# Nanobody substitutions against a bacterial DUF3151 domain-containing protein

Target, a bacterial DUF3151 domain-containing protein: MAKDPSDVSAPDQENAGEGVVLADSSVISALSAQGREHFNDVAKDHLNSPLVWALLAEGALLTGSESSDMAAYSYASTGVFLGRQLLEEAGWEPGDTLLWQHLPNQGLIRAMRARAQAARRLGAEEESTQLWADLEELCPDLPQ

Starting nanobody (numbered sequentially along the chain): EVQLVESGGGLVQAGGSLRLSCVASGISFEDSFVAWYRQPPGNERDWVATIFGTTPAYADSVKGRFTVSRDNAKNTLYLQMNSLEPEDTATYYCWDFQRDIWGQGTLVTVSS

Folding the sequences together gives this model.
């Protein structure tokens, strides 16, 4: 009952209007339970989560120094790498969407956005422009 | 400038209810990781509840009694506190994780 394989549906027809949903781990409870401690302690327990890396990148961008922008780029690139693995595991095909409204998707989406922002600050304008274009195509409901 | 402003605190008898609000300016709550914390007198701040996307999470001490929610149109985070006990007495804060910004706090006092 609890492990019924029939719960794994054929994705393409049912997901056409809602897009793909990634299997990113939820770290919200872990962040909240240990939030009085530094975020890095939580991150150590969830190194495979694109969301963890995206949040680190976003924090580094808010600091705003060149060294923190370099860190943000690195953190965001890690999140993108991990998130693209989740895309492959979810059966994503070019043209499929990844909706912001699904929390497990936000890790990859946030990582791509953070990487684009860091790239622009670091002078990699062409990379930044391409990442924003990819993101607009991938995530039509991204908040603006 | 980013600002978080809490309100709704006050004096309430044990068993009573209060609803706290946190209004944000300069950020969108839909894009933010925002949480409720509380600081009992003479103690450290403790996590209370978080909402991220549509998924709430609660500290064990408040689960079943408190409900976190938000209204994106009003850019407001809410904390509905029911079945209050004297141990819930604290200054309640909202907190933006990304910016490490706290509101000024709103005092809740639960009398026996």
């Amino acid at each position: 009952m609890a492990k019924d394989p029939s719960d794994v549906s054929a994705p393409d027809q049912e997901n056409a209007g809602e897009g793909v949903v990634l299997a990113d781990s939820s770290v919200i409870s872990a962040l909240s339970a240990q939030g009085r401690e530094h975020f890095n302690d939580v991150a150590k327990d969830h190194l495979n989560s694109p969301l963890v890396w995206a949040l680190l990148a976003e924090g580094a961008l808010l600091t705003g120094s060149e060294s923190s922008d370099m860190a943000a780029y690195s953190y965001a690139s890690t999140g993108v790498f991990l998130g693209r693995q989740l895309l492959e595991e979810a059966g994503w095909e070019p043209g499929d969407t990844l909706l912001w409204q699904h929390l497990p998707n936000q890790g990859l989406i946030r990582a791509m956005r953070a990487r684009a922002q860091a790239a622009r600050r670091l002078g990699a304008e062409e990379e930044s422009t391409q990442l924003w274009a990819d993101l607009e195509e991938l995530c039509p409901d991204l908040p603006q | 400038e980013v600002q978080l402003v809490e309100s709704g605190g006050g004096l309430v008898q044990a068993g009573g209810s209060l609803r706290l609000s946190c209004v944000a300016s300069g950020i969108s709550f839909e894009d933010s990781f925002v949480a409720w914390y509380r600081q009992p007198p003479g103690n450290e701040r403790d996590w209370v509840a978080t909402i991220f996307g549509t998924t709430p999470a609660y500290a064990d001490s408040v689960k079943g009694r408190f409900t976190v929610s938000r209204d994106n149109a009003k850019n407001t985070l809410y904390l509905q506190m029911n079945s209050l006990e004297p141990e819930d007495t604290a200054t309640y804060y909202c907190w933006d994780f990304q910016r490490d910004i706290w509101g000024q706090g709103t005092l809740v006092t639960v009398s026996s």

All structures and binding effects described here are computed, and none has been measured.

## 1. T50L/F52Y

T50L/F52Y is predicted to bind worse than the starting design, which remains the incumbent. In CDR2, T50 hydrogen-bonds to target S32, and F52 lies against target I28, L51, L103, Q106 and R110. Leucine cannot make that hydrogen bond, and tyrosine brings a hydroxyl to a partly hydrophobic patch. Either could be responsible, as the variant has no reliable pose.

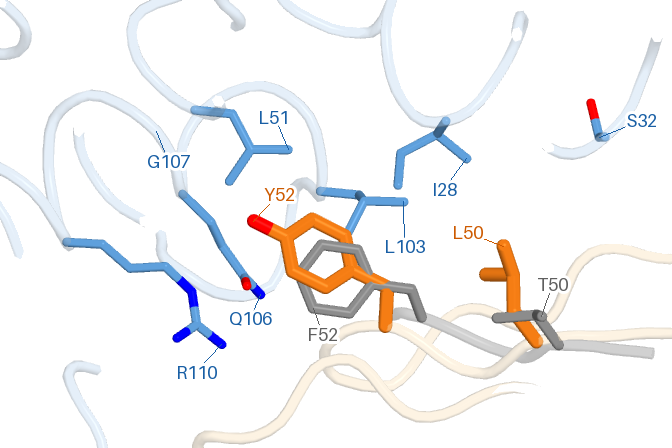
F52Y and T50L near target I28, S32, L51 and L103, with old side chains gray, new ones orange and target residues blue. Only one of the repeated predictions is pictured each time, with dashes for its possible hydrogen bonds; some don't hold up in repeat predictions, and the text doesn't count them.

## 2. D31N/F52W/F97W

D31N/F52W/F97W is inferior by the score, and its placement is uncertain. Asparagine removes the charge with which CDR1 residue D31 pairs with target R110 and R113. The tryptophans enlarge F52 and CDR3 residue F97, which rests on target F39 and L55. Crowding is plausible, but the effects cannot be separated.

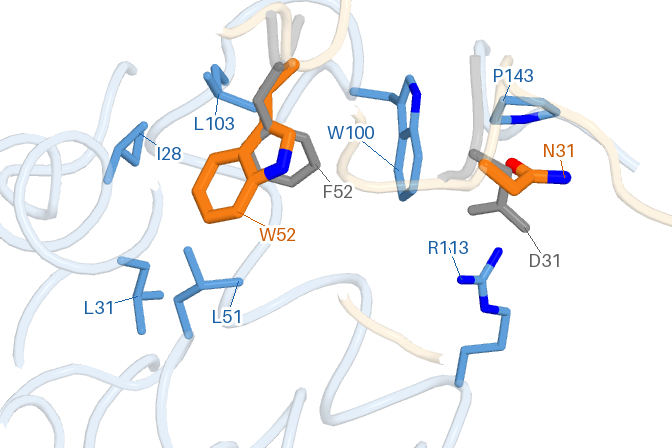
F52W and D31N with target I28, L51, W100, L103 and R113.

## 3. T54D/A57V

T54D/A57V is predicted to improve binding greatly and becomes the incumbent. In CDR2, A57 only grazes target S29, whereas the larger valine settles against it. Neither threonine nor aspartate at 54 holds a steady contact. Elsewhere, binder D31 gains contact with target W100, and binder Q98 hydrogen-bonds to the backbone of target L55, which F97 no longer touches. Closer packing may contribute, although neither substitution is tested alone.

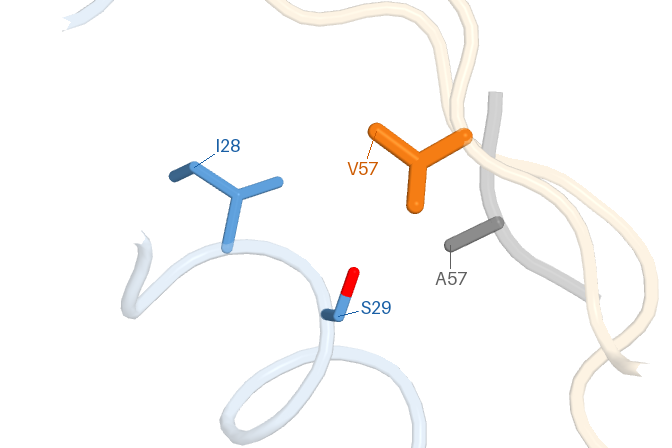
A57V beside target I28 and S29.

## 4. D31L/G53P/Q98D

D31L/G53P/Q98D is far inferior to the incumbent by the score and yields no dependable pose. Leucine gives up the salt bridge to target R113, and proline constrains CDR2 where G53 brushes target Q106. In CDR3, Q98 hydrogen-bonds to target R36, L55 and E58. Aspartate is shorter and might be repelled by E58.

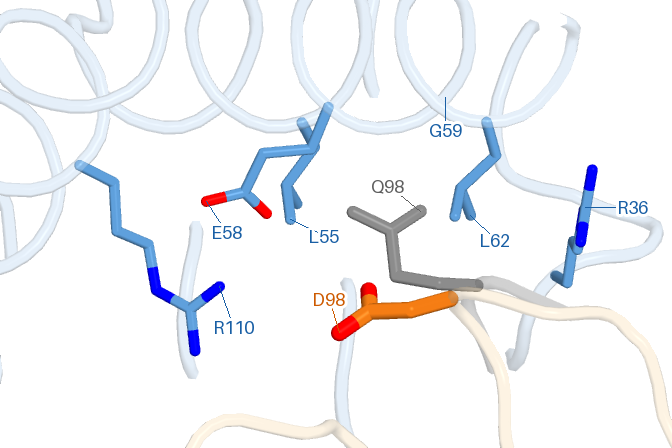
Q98D with target R36, L55, E58 and R110.

## 5. F52L/F97M

Predicted binding is much worse with F52L/F97M. The nanobody adopts a different pose, with L52 on target M70 and M97 against target Y73 and S74, its backbone hydrogen-bonded to target R115. In the incumbent, F97 sits among target L31, R36 and F39. Losing one or both aromatic rings apparently weakens the preference for the original site.

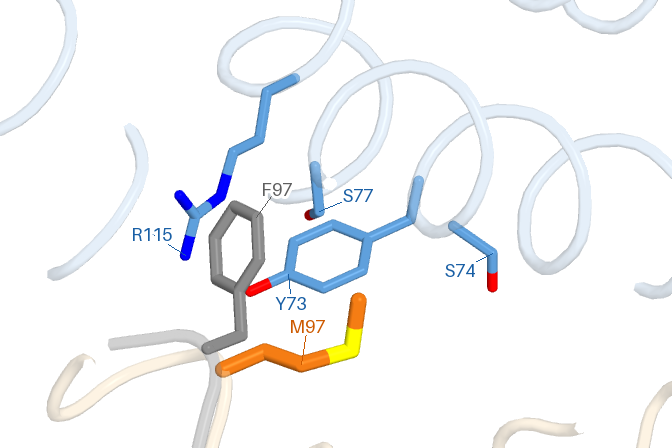
F97M with target Y73, S74, S77 and R115, the old binder laid onto the new pose.

## 6. D31E/V34L

D31E/V34L is predicted to impair binding severely, and the complex cannot be modelled with confidence. Glutamate keeps the charge of D31 but lengthens it beside target W100 and R113. Binder V34 has no lasting target contact, so leucine might act through the nanobody's own packing. The contacts do not identify the cause.

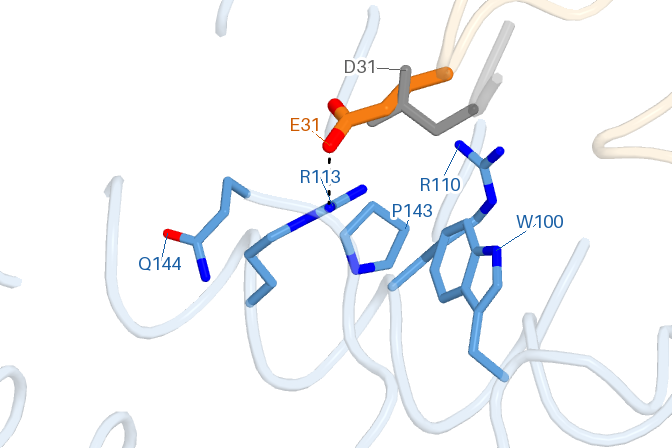
D31E with target W100, R110, R113 and P143.

## 7. F33S

F33S alone is predicted to bind far worse, with no well-defined pose. In the incumbent, this CDR1 ring covers I28 and L31 on a target helix. Serine is too small and polar to replace it, which suggests that this hydrophobic contact anchors the interface.

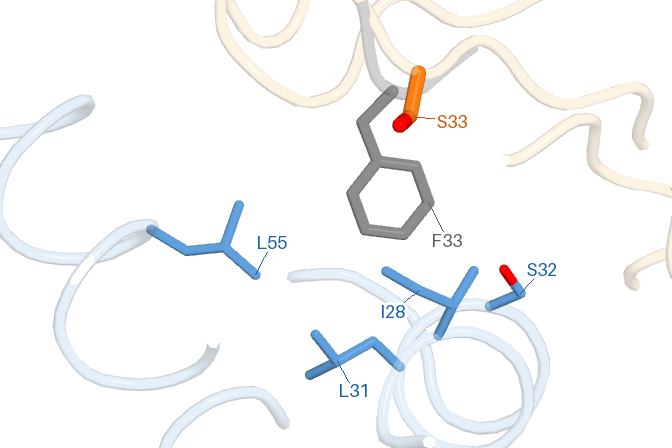
F33S with target I28, L31, S32 and L55, the variant laid onto the earlier design's pose.

## 8. F52V/F97Y

By the score, F52V/F97Y is inferior. Y97 preserves the packing on target L31, R36 and F39 and the backbone hydrogen bond to R36. V52 still reaches target I28 and L103 but loses L51, Q106 and R110. Binder T55 gains a hydrogen bond to the backbone of target Q101, and binder V57 meets target I28. Valine may underfill the site, though a cost from the tyrosine hydroxyl is also possible.

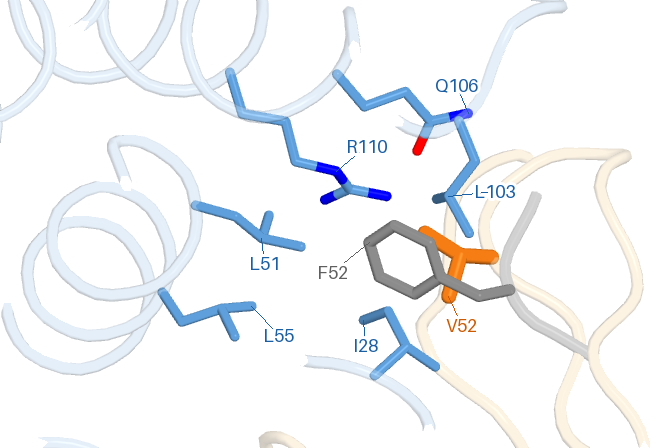
F52V with target I28, L51, L103, Q106 and R110.

## 9. Q98R

Q98R is predicted to impair binding. Arginine forms a salt bridge with target E58 and lies on target L62, but it loses the hydrogen bonds to target R36 and L55 and approaches the like charge of target R110. Binder F52 gains contact with L55, while F97 loses target L31 and R99 loses L62. Repulsion and lost contacts probably outweigh the new ion pair.

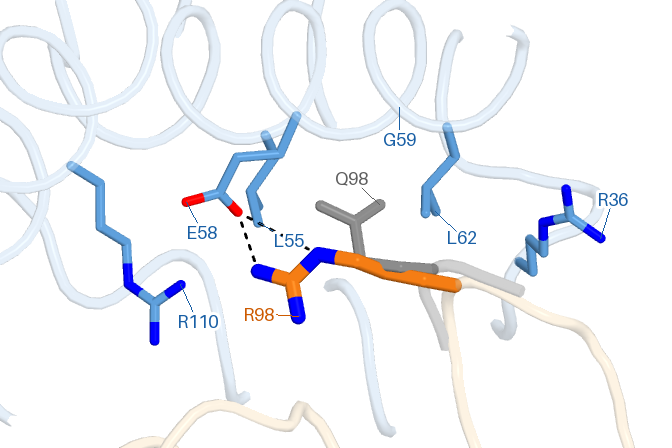
Q98R with target R36, L55, E58, L62 and R110.

## 10. E30F/F52Q/R99T

E30F/F52Q/R99T scores as far inferior, and no trustworthy pose emerges. Phenylalanine replaces a CDR1 glutamate resting on target P143, glutamine puts a polar amide among target I28, L51 and L103, and threonine shortens the CDR3 side chain that reaches target L62. Poorer hydrophobic packing at 52 is one possible cause.

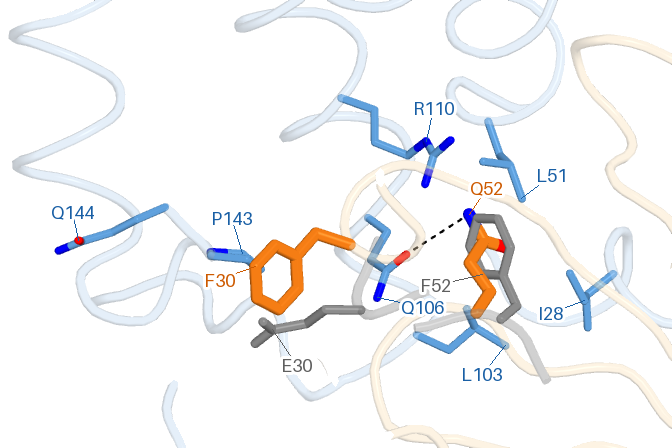
F52Q and E30F with target I28, L51, L103 and P143.

## 11. D31N/V57G/D100E

With D31N/V57G/D100E, binding is predicted to be much worse, and the pose is unresolved. Asparagine cannot form the salt bridge to target R113, glycine removes the side chain lying on target S29, and glutamate lengthens binder D100, which sits against target R36 from CDR3. Their individual costs are unknown.

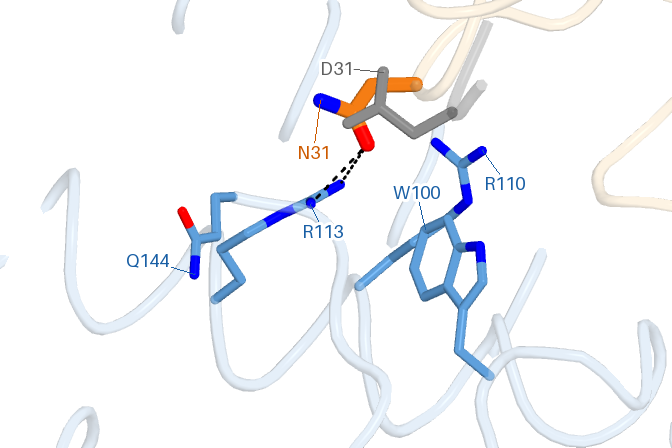
D31N with target W100, R110, R113 and Q144.

## 12. F97L

F97L is predicted to impair binding greatly and leaves the nanobody without a convincing placement. Leucine is still hydrophobic, so the site formed by target L31, R36 and F39 appears to need the size or flat face of a phenyl ring. The result also makes position 97 a plausible cause of the shift in variant 5.

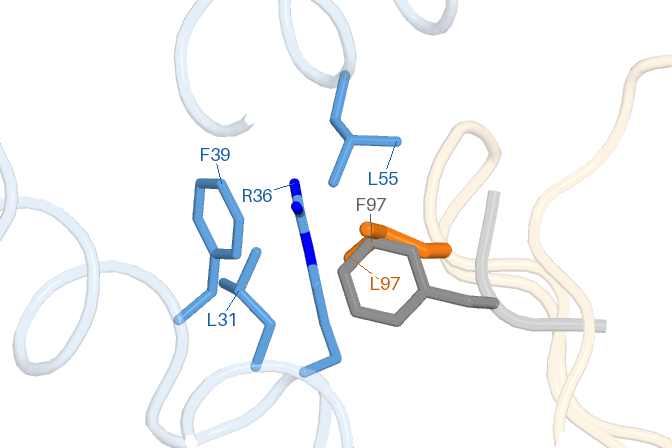
F97L with target L31, R36, F39 and L55.

## 13. D31I

D31I is superior by the score and becomes the incumbent, carrying T54D/A57V with it. Isoleucine gives up the salt bridge to target R113, keeps the backbone hydrogen bond to target R110, and packs on target P143 as well as W100. Binder D54 now lies against target Q101 and makes a backbone-to-backbone hydrogen bond with it, while V57 leaves target S29.

Nonpolar contact with the tryptophan and proline seems worth more than the ion pair. Leucine at 31 in variant 4 came with other substitutions, so it does not test this inference.

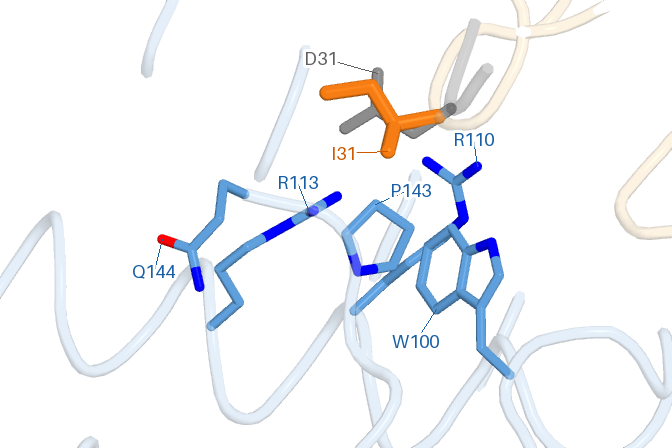
D31I with target W100, R110, R113 and P143.

## 14. I31E/R99Y

I31E/R99Y is predicted to bind worse than the incumbent. Glutamate restores the salt bridge to target R113 and still touches target W100 and P143, while Y99 only skims target L62, on which R99 rested. Binder D54 loses its contacts with target Q101, and V57 returns to target S29. This largely reverses the contact changes of variant 13, consistent with a preference for isoleucine, although R99Y may contribute.

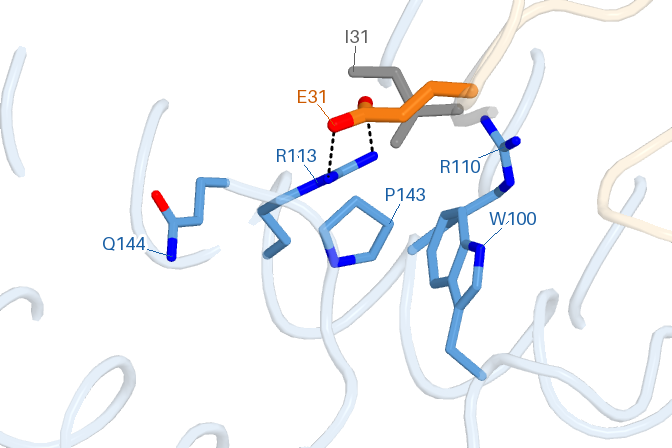
I31E with target W100, R110, R113 and P143.

## 15. F52L/P56E/R99Y

F52L/P56E/R99Y is predicted to improve binding and is carried forward. L52 keeps the hydrophobic contacts with target I28, L51 and L103 but no longer reaches Q106 or R110. Y99 lies on target L62 as arginine did, and position 56 in CDR2 makes no steady contact before or after. Binder D54 gains packing on target H102 and hydrogen bonds to H102 and the backbone of L103. Binder T50 and W95 lose contact with target I28 and R36, respectively, and Q98 loses its hydrogen bond to target E58.

The smaller leucine may let CDR2 settle against the target loop, but no single substitution can be credited. F52L and R99Y each appeared earlier in an inferior variant, so their effects either depend on context or were masked by the accompanying substitutions.

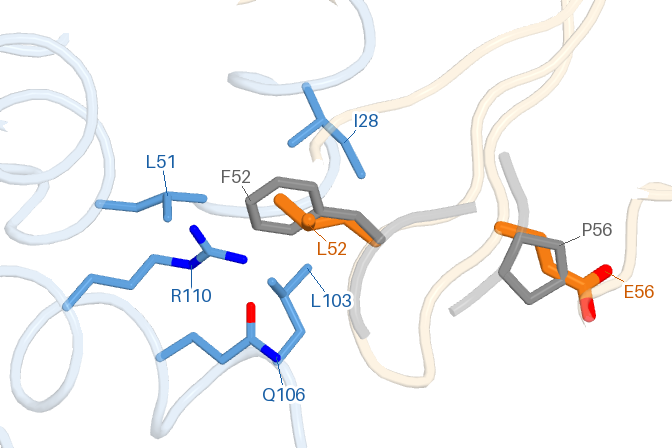
F52L and P56E with target I28, L51, L103, Q106 and R110.

## Final design and what the predictions favor

The best design, D31I/F52L/T54D/P56E/A57V/R99Y, is far superior to the start by the score, and its interface is modelled with confidence.

Final sequence: EVQLVESGGGLVQAGGSLRLSCVASGISFEISFVAWYRQPPGNERDWVATILGDTEVYADSVKGRFTVSRDNAKNTLYLQMNSLEPEDTATYYCWDFQYDIWGQGTLVTVSS

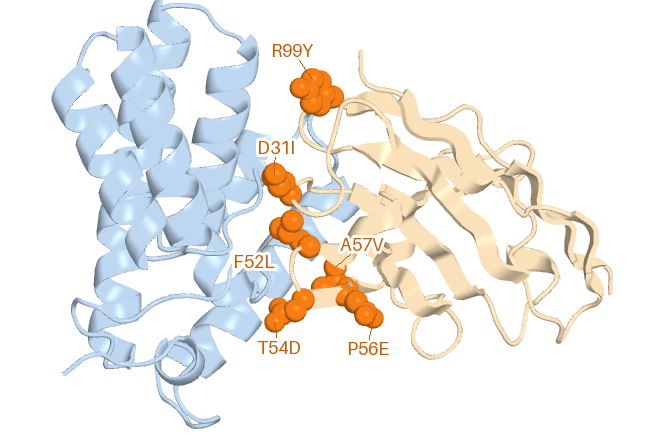
The whole final complex, with the target pale blue, the binder pale orange and side chains that differ from the start as orange spheres.

The predictions favor hydrophobic coverage of the target's helices. Single substitutions support phenylalanine at binder 33, over target I28, L31 and L55, and at binder 97, among target L31, R36 and F39. They also favor isoleucine over aspartate at binder 31, against target W100 and P143, despite the nearby arginines. Neutral glutamine is preferred to arginine at binder 98, where it hydrogen-bonds to target R36 and the L55 backbone.

Evidence from combined substitutions is less direct. Binder 52 accommodates leucine or phenylalanine against target I28, L51 and L103. Binder D54 hydrogen-bonds along target Q101 to L103, V57 covers target S25 and I28, and Y99 rests on target L62. Binder T50 and framework residues Y37 and W47 engage the helix around target S32.

The predictions argue most clearly against removing the ring at 33 or 97, placing a positive charge at 98 near target R110, and choosing a salt bridge at the expense of good nonpolar packing.